# Nanobody mutations at the interface with a Luteibacter antitoxin domain

The target is the antitoxin Xre/MbcA/ParS-like toxin-binding domain-containing protein from Luteibacter.

Target sequence: MADRIMRRIADLAYGIDPDHQAVWDWLLLTPIQELGGRTAVEIALAGEGECVVSLLESVAAGKRNL

Starting nanobody, numbered sequentially along the chain: QVQLQESGGGLVQPGGSLRLSCAASGRTFNIELASWFRQAPGKEREFVATAFLGDDLIFYADSVQGRFTVSRDNAKNTVYLQMNSLKPEDTAVYYCAIRKLLPSGTFEWYWGQGTQVTVSS

Predicted structure:
């Protein structure tokens, strides 16, 4: 479960920011206020990773900022 | 409470190898995520690697891909970072960080104190 969702989350984030070190710093450590103040990795490990996917898809489409 | 102790750092020549250990004690059942970060003097902390231990899924920073490997020994509650083909730019204090999922769906996040790695001629 987490394997597939984390790969998708990482791929989406890499498309937004090519600096992979910054991407993982964000995924691991930055609380996402819109998703309850949890980090992207925490949300994914809790089985709710599709919420992170949807957020990142919106950012990639230029509809919102992080 | 989980306590983390990094070890295995030291001085090594370019091209050399080191294996860092991150030993967890206390409440360590179901460690789900182990991550390695590093910080060189005057620089911001940077991501090195993260392992999703339940899925054996590991991601690396581009600068260490192919040279560093994360592994674990569940019997010892220990996560390792094997560092090969070391370069002067790998010089830093290395930190491990561990996350554990609680039944509430929140996480406890724990950091070690760091271990120095110096790569120099």
């Amino acid at each position: 479960m987490a394997d597939r969702i984390m790969r998708r989350i990482a791929d989406l984030a890499y498309g937004i920011d090519p600096d992979h070190q910054a991407v993982w710093d964000w995924l691991l450590l930055t609380p996402i206020q819109e998703l309850g103040g949890r980090t992207a990795v925490e949300i994914a490990l809790a089985g709710e990773g599709e919420c992170v996917v949807s957020l990142l898809e919106s950012v990639a489409a230029g509809k919102r900022n992080l | 409470q989980v306590q983390l102790q990094e070890s295995g750092g030291g001085l090594v020549q370019p091209g050399g190898s080191l294996r860092l250990s991150c030993a967890a004690s206390g409440r360590t059942f179901n460690i789900e995520l182990a991550s390695w970060f590093r910080q060189a003097p005057g620089k911001e902390r940077e991501f090195v690697a993260t392992a999703f231990l339940g899925d054996d899924l590991i991601f690396y920073a581009d600068s260490v891909q192919g040279r560093f490997t994360v592994s674990r020994d569940n019997a010892k509650n220990t996560v390792y970072l094997q560092m090969n083909s070391l370069k002067p730019e790998d010089t830093a204090v290395y930190y491990c960080a561990i996350r554990k999922l609680l039944p509430s769906g929140t996480f406890e996040w724990y950091w070690g104190q760091g271990t120095q790695v110096t790569v120099s001629s």

All structures and binding outcomes here come from computation, not experiment.

## The CDR1 and CDR2 face

Threonine in place of the binder's Ile58 is predicted to leave complex formation about the same. Neither side chain at this CDR2 position makes steady contact with the target, and the mutation is set aside.

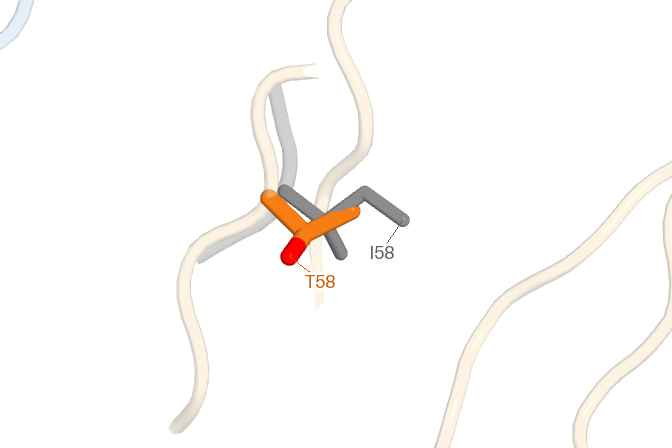
Threonine (orange) in place of Ile58 (gray), with no target residue (blue in other close-ups) near enough to draw. Here and below, any dashes link polar atoms that lie close in one sampled model; some don't hold up in repeat predictions, and the text doesn't count them.

Were the binder to take on valine in place of Leu33, isoleucine in place of Ser35 and isoleucine in place of Phe52, the predicted result would be a large loss of binding. Originally, Leu33 rests on target Leu28, Ser35 grazes it, and Phe52 covers target Met6, Trp24, Val41 and Leu45. The variant has no reliable bound structure. Its beta-branched side chains may fit this hydrophobic surface poorly, but their effects cannot be separated.

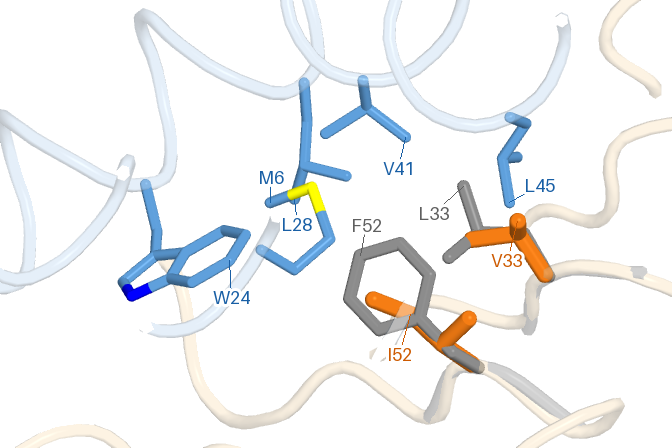
Isoleucine in place of Phe52 and valine in place of Leu33, overlaid on the earlier pose beside target Met6, Trp24, Leu28, Val41 and Leu45.

With tryptophan in place of Phe52 and aspartate in place of Phe59, predicted affinity comes out far behind that of the starting design. Phe59 lies against target Arg7, Ala10 and Trp24, and the variant cannot be placed with confidence. A bulkier ring at 52 or a charge on a largely nonpolar patch could be responsible.

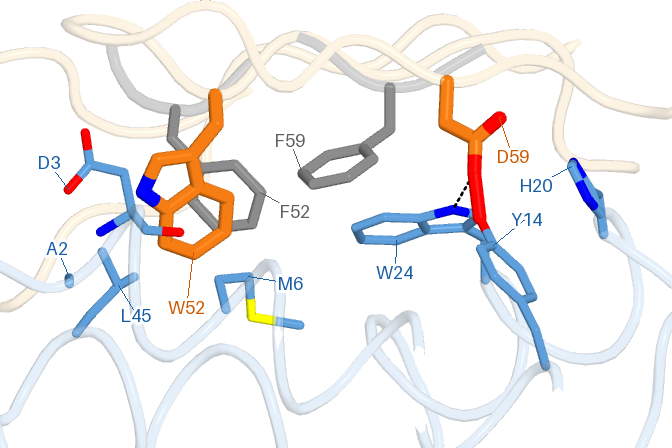
Tryptophan in place of Phe52 and aspartate in place of Phe59, with target residues including Met6, Trp24 and Leu45.

Lysine in place of Leu33 and tyrosine in place of Phe59 leave the binder's modelled hold far looser. No dependable pose emerges. Both mutations bring polar groups to hydrophobic contacts, at target Leu28 and Trp24 respectively, where shedding water may be costly.

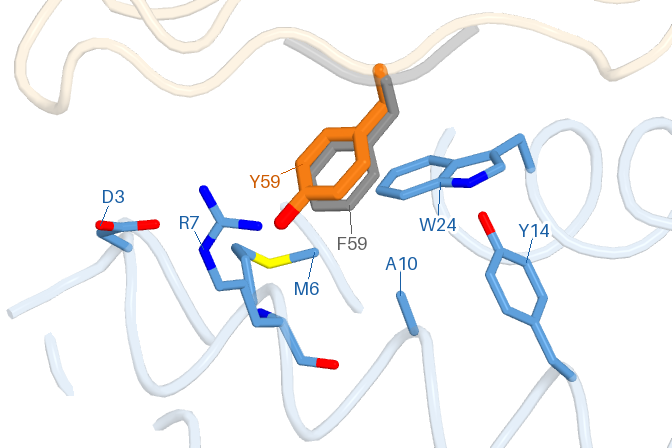
Tyrosine in place of Phe59, overlaid on the earlier pose near target Arg7, Ala10 and Trp24.

## The edge of CDR3

With glutamate in place of Leu101, the predicted interaction suffers greatly. Leu101 has no steady target contact and the variant's placement is uncertain, so the contacts do not explain this result.

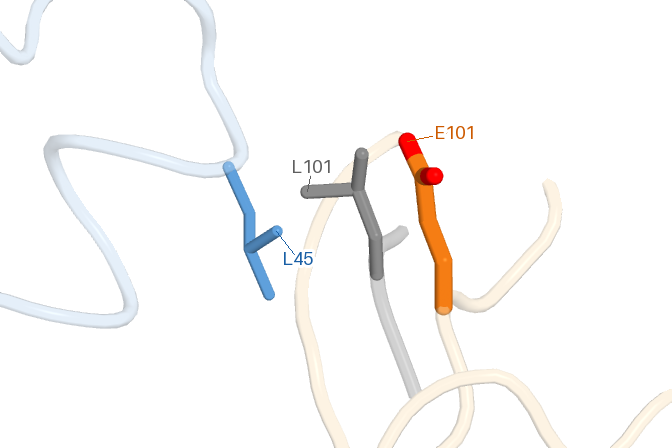
Glutamate in place of Leu101, with target Leu45.

## Around target Asp3, Trp24 and Glu42

Valine in place of Ser35, methionine in place of Asp55 and leucine in place of Phe59 are together expected to disfavor complex formation. Val35 meets target Leu28, and Met55 touches target Ala2, Asp3 and Leu45 but lacks the aspartate's hydrogen bond to the Asp3 backbone. Leu59 keeps only target Trp24. Binder Leu33 and Phe37 also lose their packing, so the losses may outweigh the new contacts.

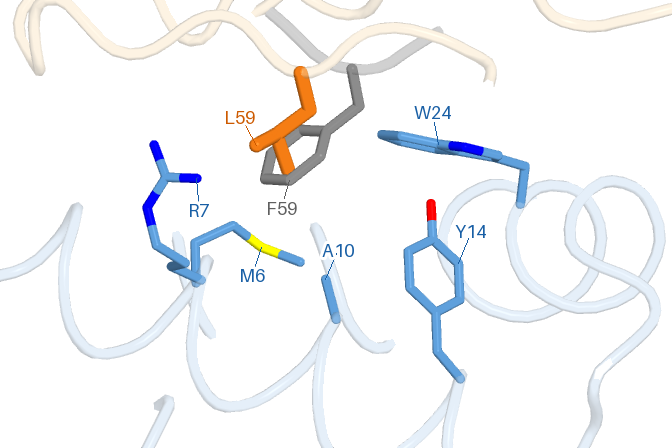
Leucine in place of Phe59, with target Met6, Arg7, Ala10, Tyr14 and Trp24.

Were the binder to carry serine in place of Asp55 and threonine in place of Ile58, predicted binding would improve. Ser55 only brushes target Asp3, giving up the backbone hydrogen bond, while binder Leu57 trades target Arg7 for Met6. Thr58 makes no steady contact and is neutral alone, which suggests a benefit from removing a negative charge beside Asp3, although the serine is not tested separately. Both mutations are carried forward.

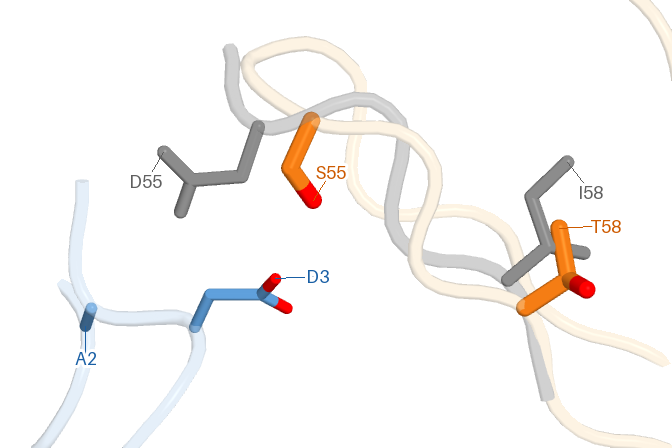
Serine in place of Asp55 and threonine in place of Ile58, with target Ala2 and Asp3.

With tyrosine in place of Phe52, aspartate in place of Phe59 and serine in place of Arg99, computed affinity falls far behind the best design so far. In CDR3, Arg99 forms a salt bridge with target Glu42 and hydrogen bonds to target Thr39 and the Leu28 backbone. The variant removes that side chain, alters two aromatic contacts and yields no trustworthy pose, so the cause remains open.

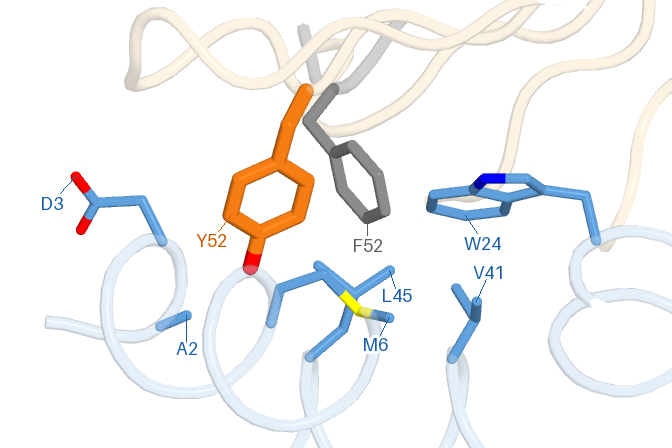
Tyrosine in place of Phe52, with target residues including Met6, Trp24, Val41 and Leu45.

Arginine in place of Leu57 and isoleucine in place of Arg99 leave the predicted hold much looser. The binder docks differently, and the two positions roughly exchange partners. Position 57 leaves target Asp3 and Met6 for Glu42 and the Leu28 backbone, while Ile99 settles on target Met6 and Trp24. These plausible pairings apparently do not make up for the original arrangement.

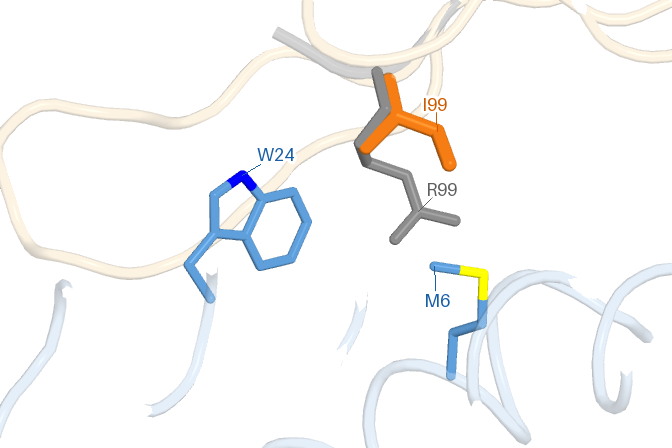
Isoleucine in place of Arg99 near target Met6 and Trp24, with the earlier binder overlaid on the new pose.

With asparagine in place of Ser35, proline in place of Phe59 and leucine in place of Arg99, the modelled interaction benefits. Asn35 sits against target Leu28, and Pro59 keeps target Trp24 while releasing Ala10. Leu99 lacks the arginine's polar bonds but still lies against target Glu42. Elsewhere, binder Asp56 gains a salt bridge to target Arg7, although it also nears the like-charged Asp3. This variant alone cannot apportion the gain, and all three mutations enter the best design so far.

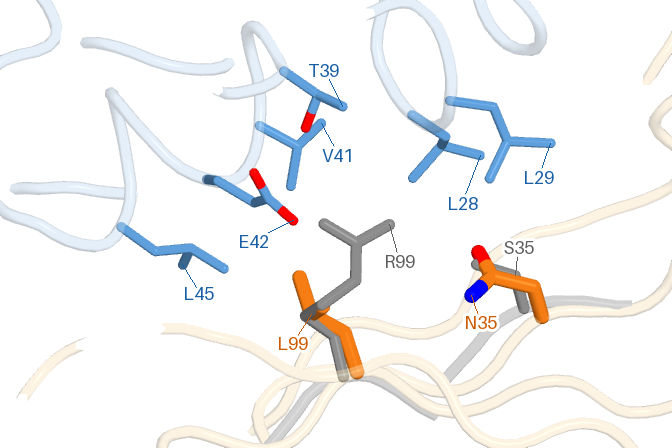
Leucine in place of Arg99 and asparagine in place of Ser35, with target residues including Leu28, Thr39 and Glu42.

## CDR2 and CDR3 against the target helices

Leucine in place of Phe52 is predicted to disfavor complex formation strongly. The phenyl ring contacts target Met6 and Trp24, whereas leucine reaches only Val41, and binder Ser55 loses the hydrogen bond it now makes to target Asp3. Hydrophobicity alone seems insufficient here, and the ring's size and flat shape probably matter.

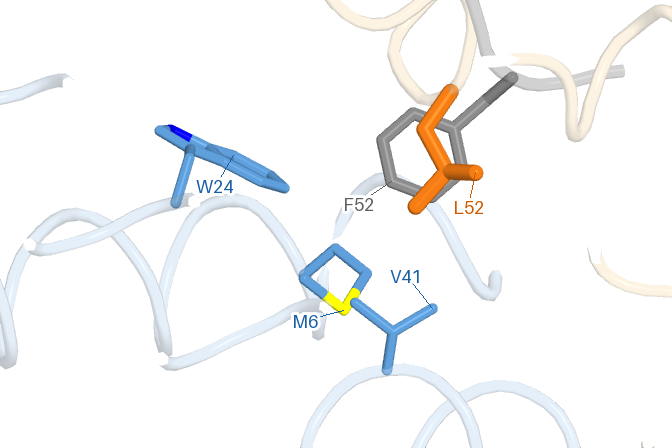
Leucine in place of Phe52, with target Met6, Trp24 and Val41.

Were the binder to take on arginine in place of Ser55 and asparagine in place of Pro59, a large loss of binding would be expected. Serine's bond to target Asp3 and proline's contact with target Trp24 give way to an unresolved complex. Arginine may be too bulky despite its complementary charge, or asparagine too polar for the indole surface.

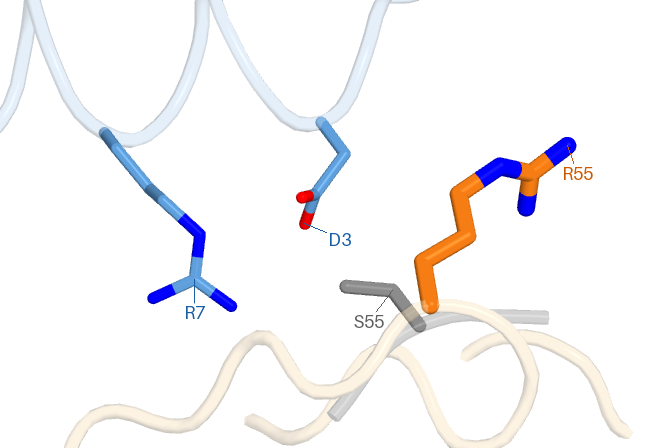
Arginine in place of Ser55, overlaid on the earlier pose near target Asp3 and Arg7.

With glycine in place of Ser55 and isoleucine in place of Phe107, predicted affinity comes out far behind the best design so far. Glycine has no hydroxyl to offer target Asp3, and isoleucine may not span target Glu42, Leu45 and Ala46 as Phe107 does. Without a reliable pose, both explanations are tentative.

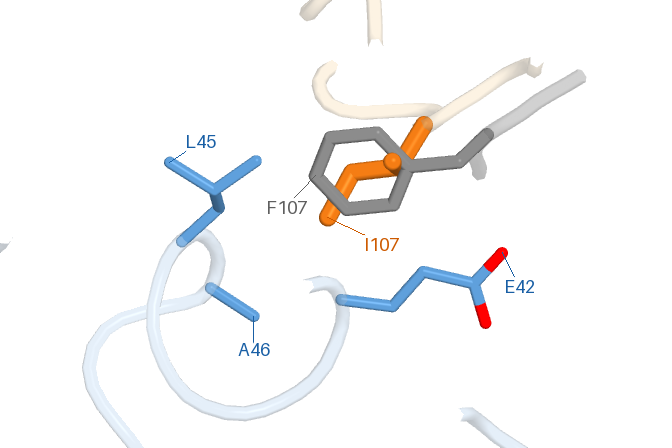
Isoleucine in place of Phe107, with target Glu42, Leu45 and Ala46.

Leucine in place of Phe52 and isoleucine in place of Trp109 leave the computed hold far looser. Trp109 covers target Leu28 and Leu29, and the variant has no convincing placement. Because Leu52 is already damaging alone, the cost of losing the tryptophan is unknown.

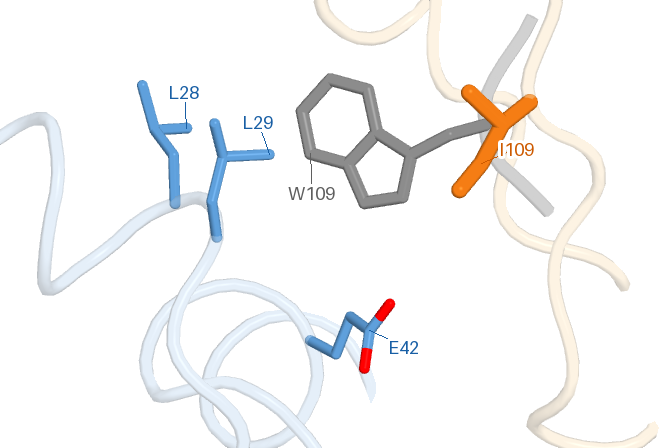
Isoleucine in place of Trp109, overlaid on the earlier pose near target Leu28, Leu29 and Glu42.

With asparagine in place of Asp56 and valine in place of Leu99, the predicted interaction suffers severely. The bound geometry is uncertain, but neutral asparagine cannot keep the salt bridge to target Arg7, and the shorter valine may fall short of target Glu42. Either could contribute.

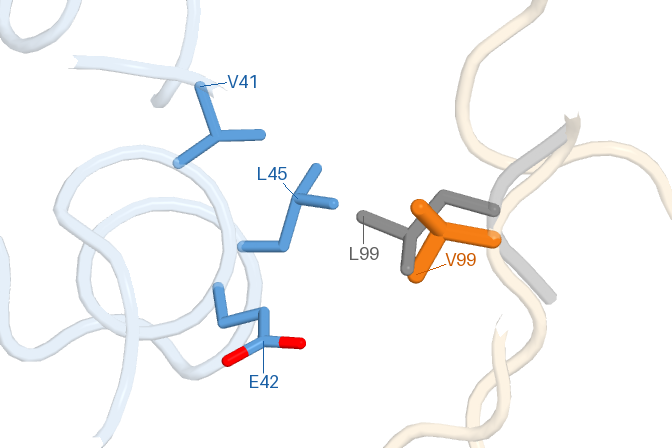
Valine in place of Leu99, with target Val41, Glu42 and Leu45.

## Around target Leu28 and Asp3

Serine in place of Asn35, restoring the starting residue, is predicted to favor complex formation. Serine makes less contact with target Leu28, but binder Phe47 gains a backbone hydrogen bond to target Asp25, and Ser55 now also packs against target Asp3. The smaller side chain may let neighboring surfaces settle together. The reversion is kept, and it implies that the earlier gain comes from Pro59, Leu99 or both.

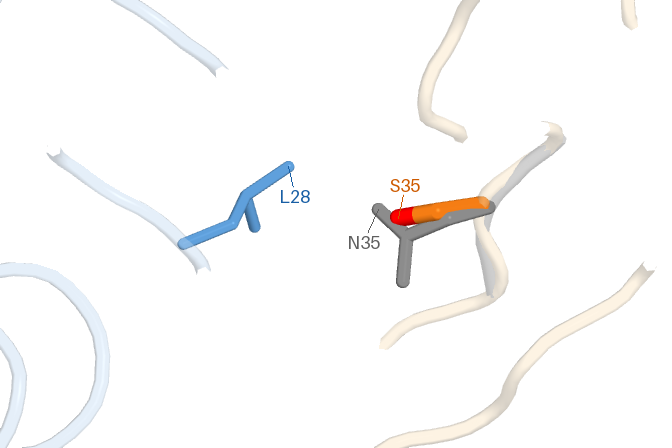
Serine in place of Asn35, with target Leu28.

Were the binder to carry proline in place of Leu33, asparagine in place of Ser55 and tyrosine in place of Asp56, predicted binding would drop sharply. The replaced residues engage target Leu28, Asp3 and Arg7 respectively, and no credible pose remains. Proline could distort CDR1 and tyrosine cannot form the salt bridge, but no single cause is isolated.

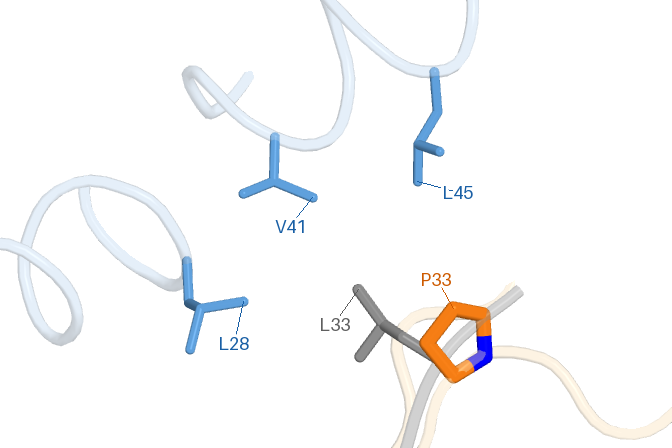
Proline in place of Leu33, overlaid on the earlier pose near target Leu28, Val41 and Leu45.

## The interface as a whole

The best design overall has serine in place of Asp55, threonine in place of Ile58, proline in place of Phe59 and leucine in place of Arg99. Its interface is modelled with confidence, and its predicted binding is far better than that of the starting design.

Final sequence: QVQLQESGGGLVQPGGSLRLSCAASGRTFNIELASWFRQAPGKEREFVATAFLGSDLTPYADSVQGRFTVSRDNAKNTVYLQMNSLKPEDTAVYYCAILKLLPSGTFEWYWGQGTQVTVSS

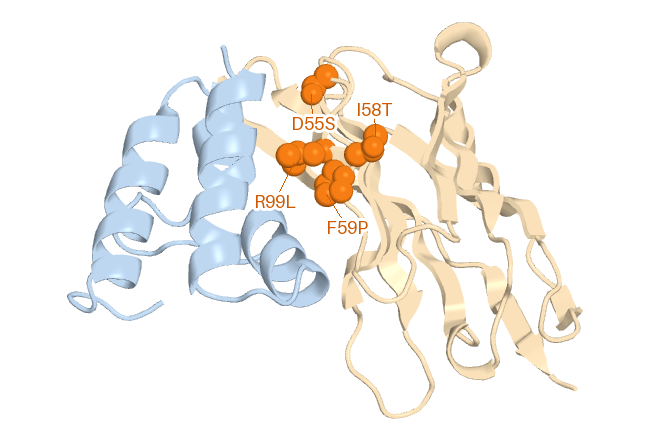
The final complex, with the target in pale blue, the binder in pale orange and side chains that differ from the start as orange spheres.

The predictions favor a binder that covers the target's helices with aromatic and aliphatic side chains. The clearest case is Phe52 on target Met6 and Trp24. Leu33 on target Leu28, Phe107 on target Leu45 and Trp109 on target Leu28 and Leu29 fit the same pattern, though they are changed only in combinations. Framework Phe37, Phe47 and Trp111 extend this surface and Asp62 hydrogen bonds to target His20, but none of these is varied.

They also favor a small serine at 35, an uncharged serine at 55 beside target Asp3, an aspartate at 56 facing target Arg7, and the nonpolar pair Pro59 and Leu99. They argue against leucine at 52 and glutamate at 101 and, less directly, against other replacements of Phe52 or polar side chains at 33 and 59.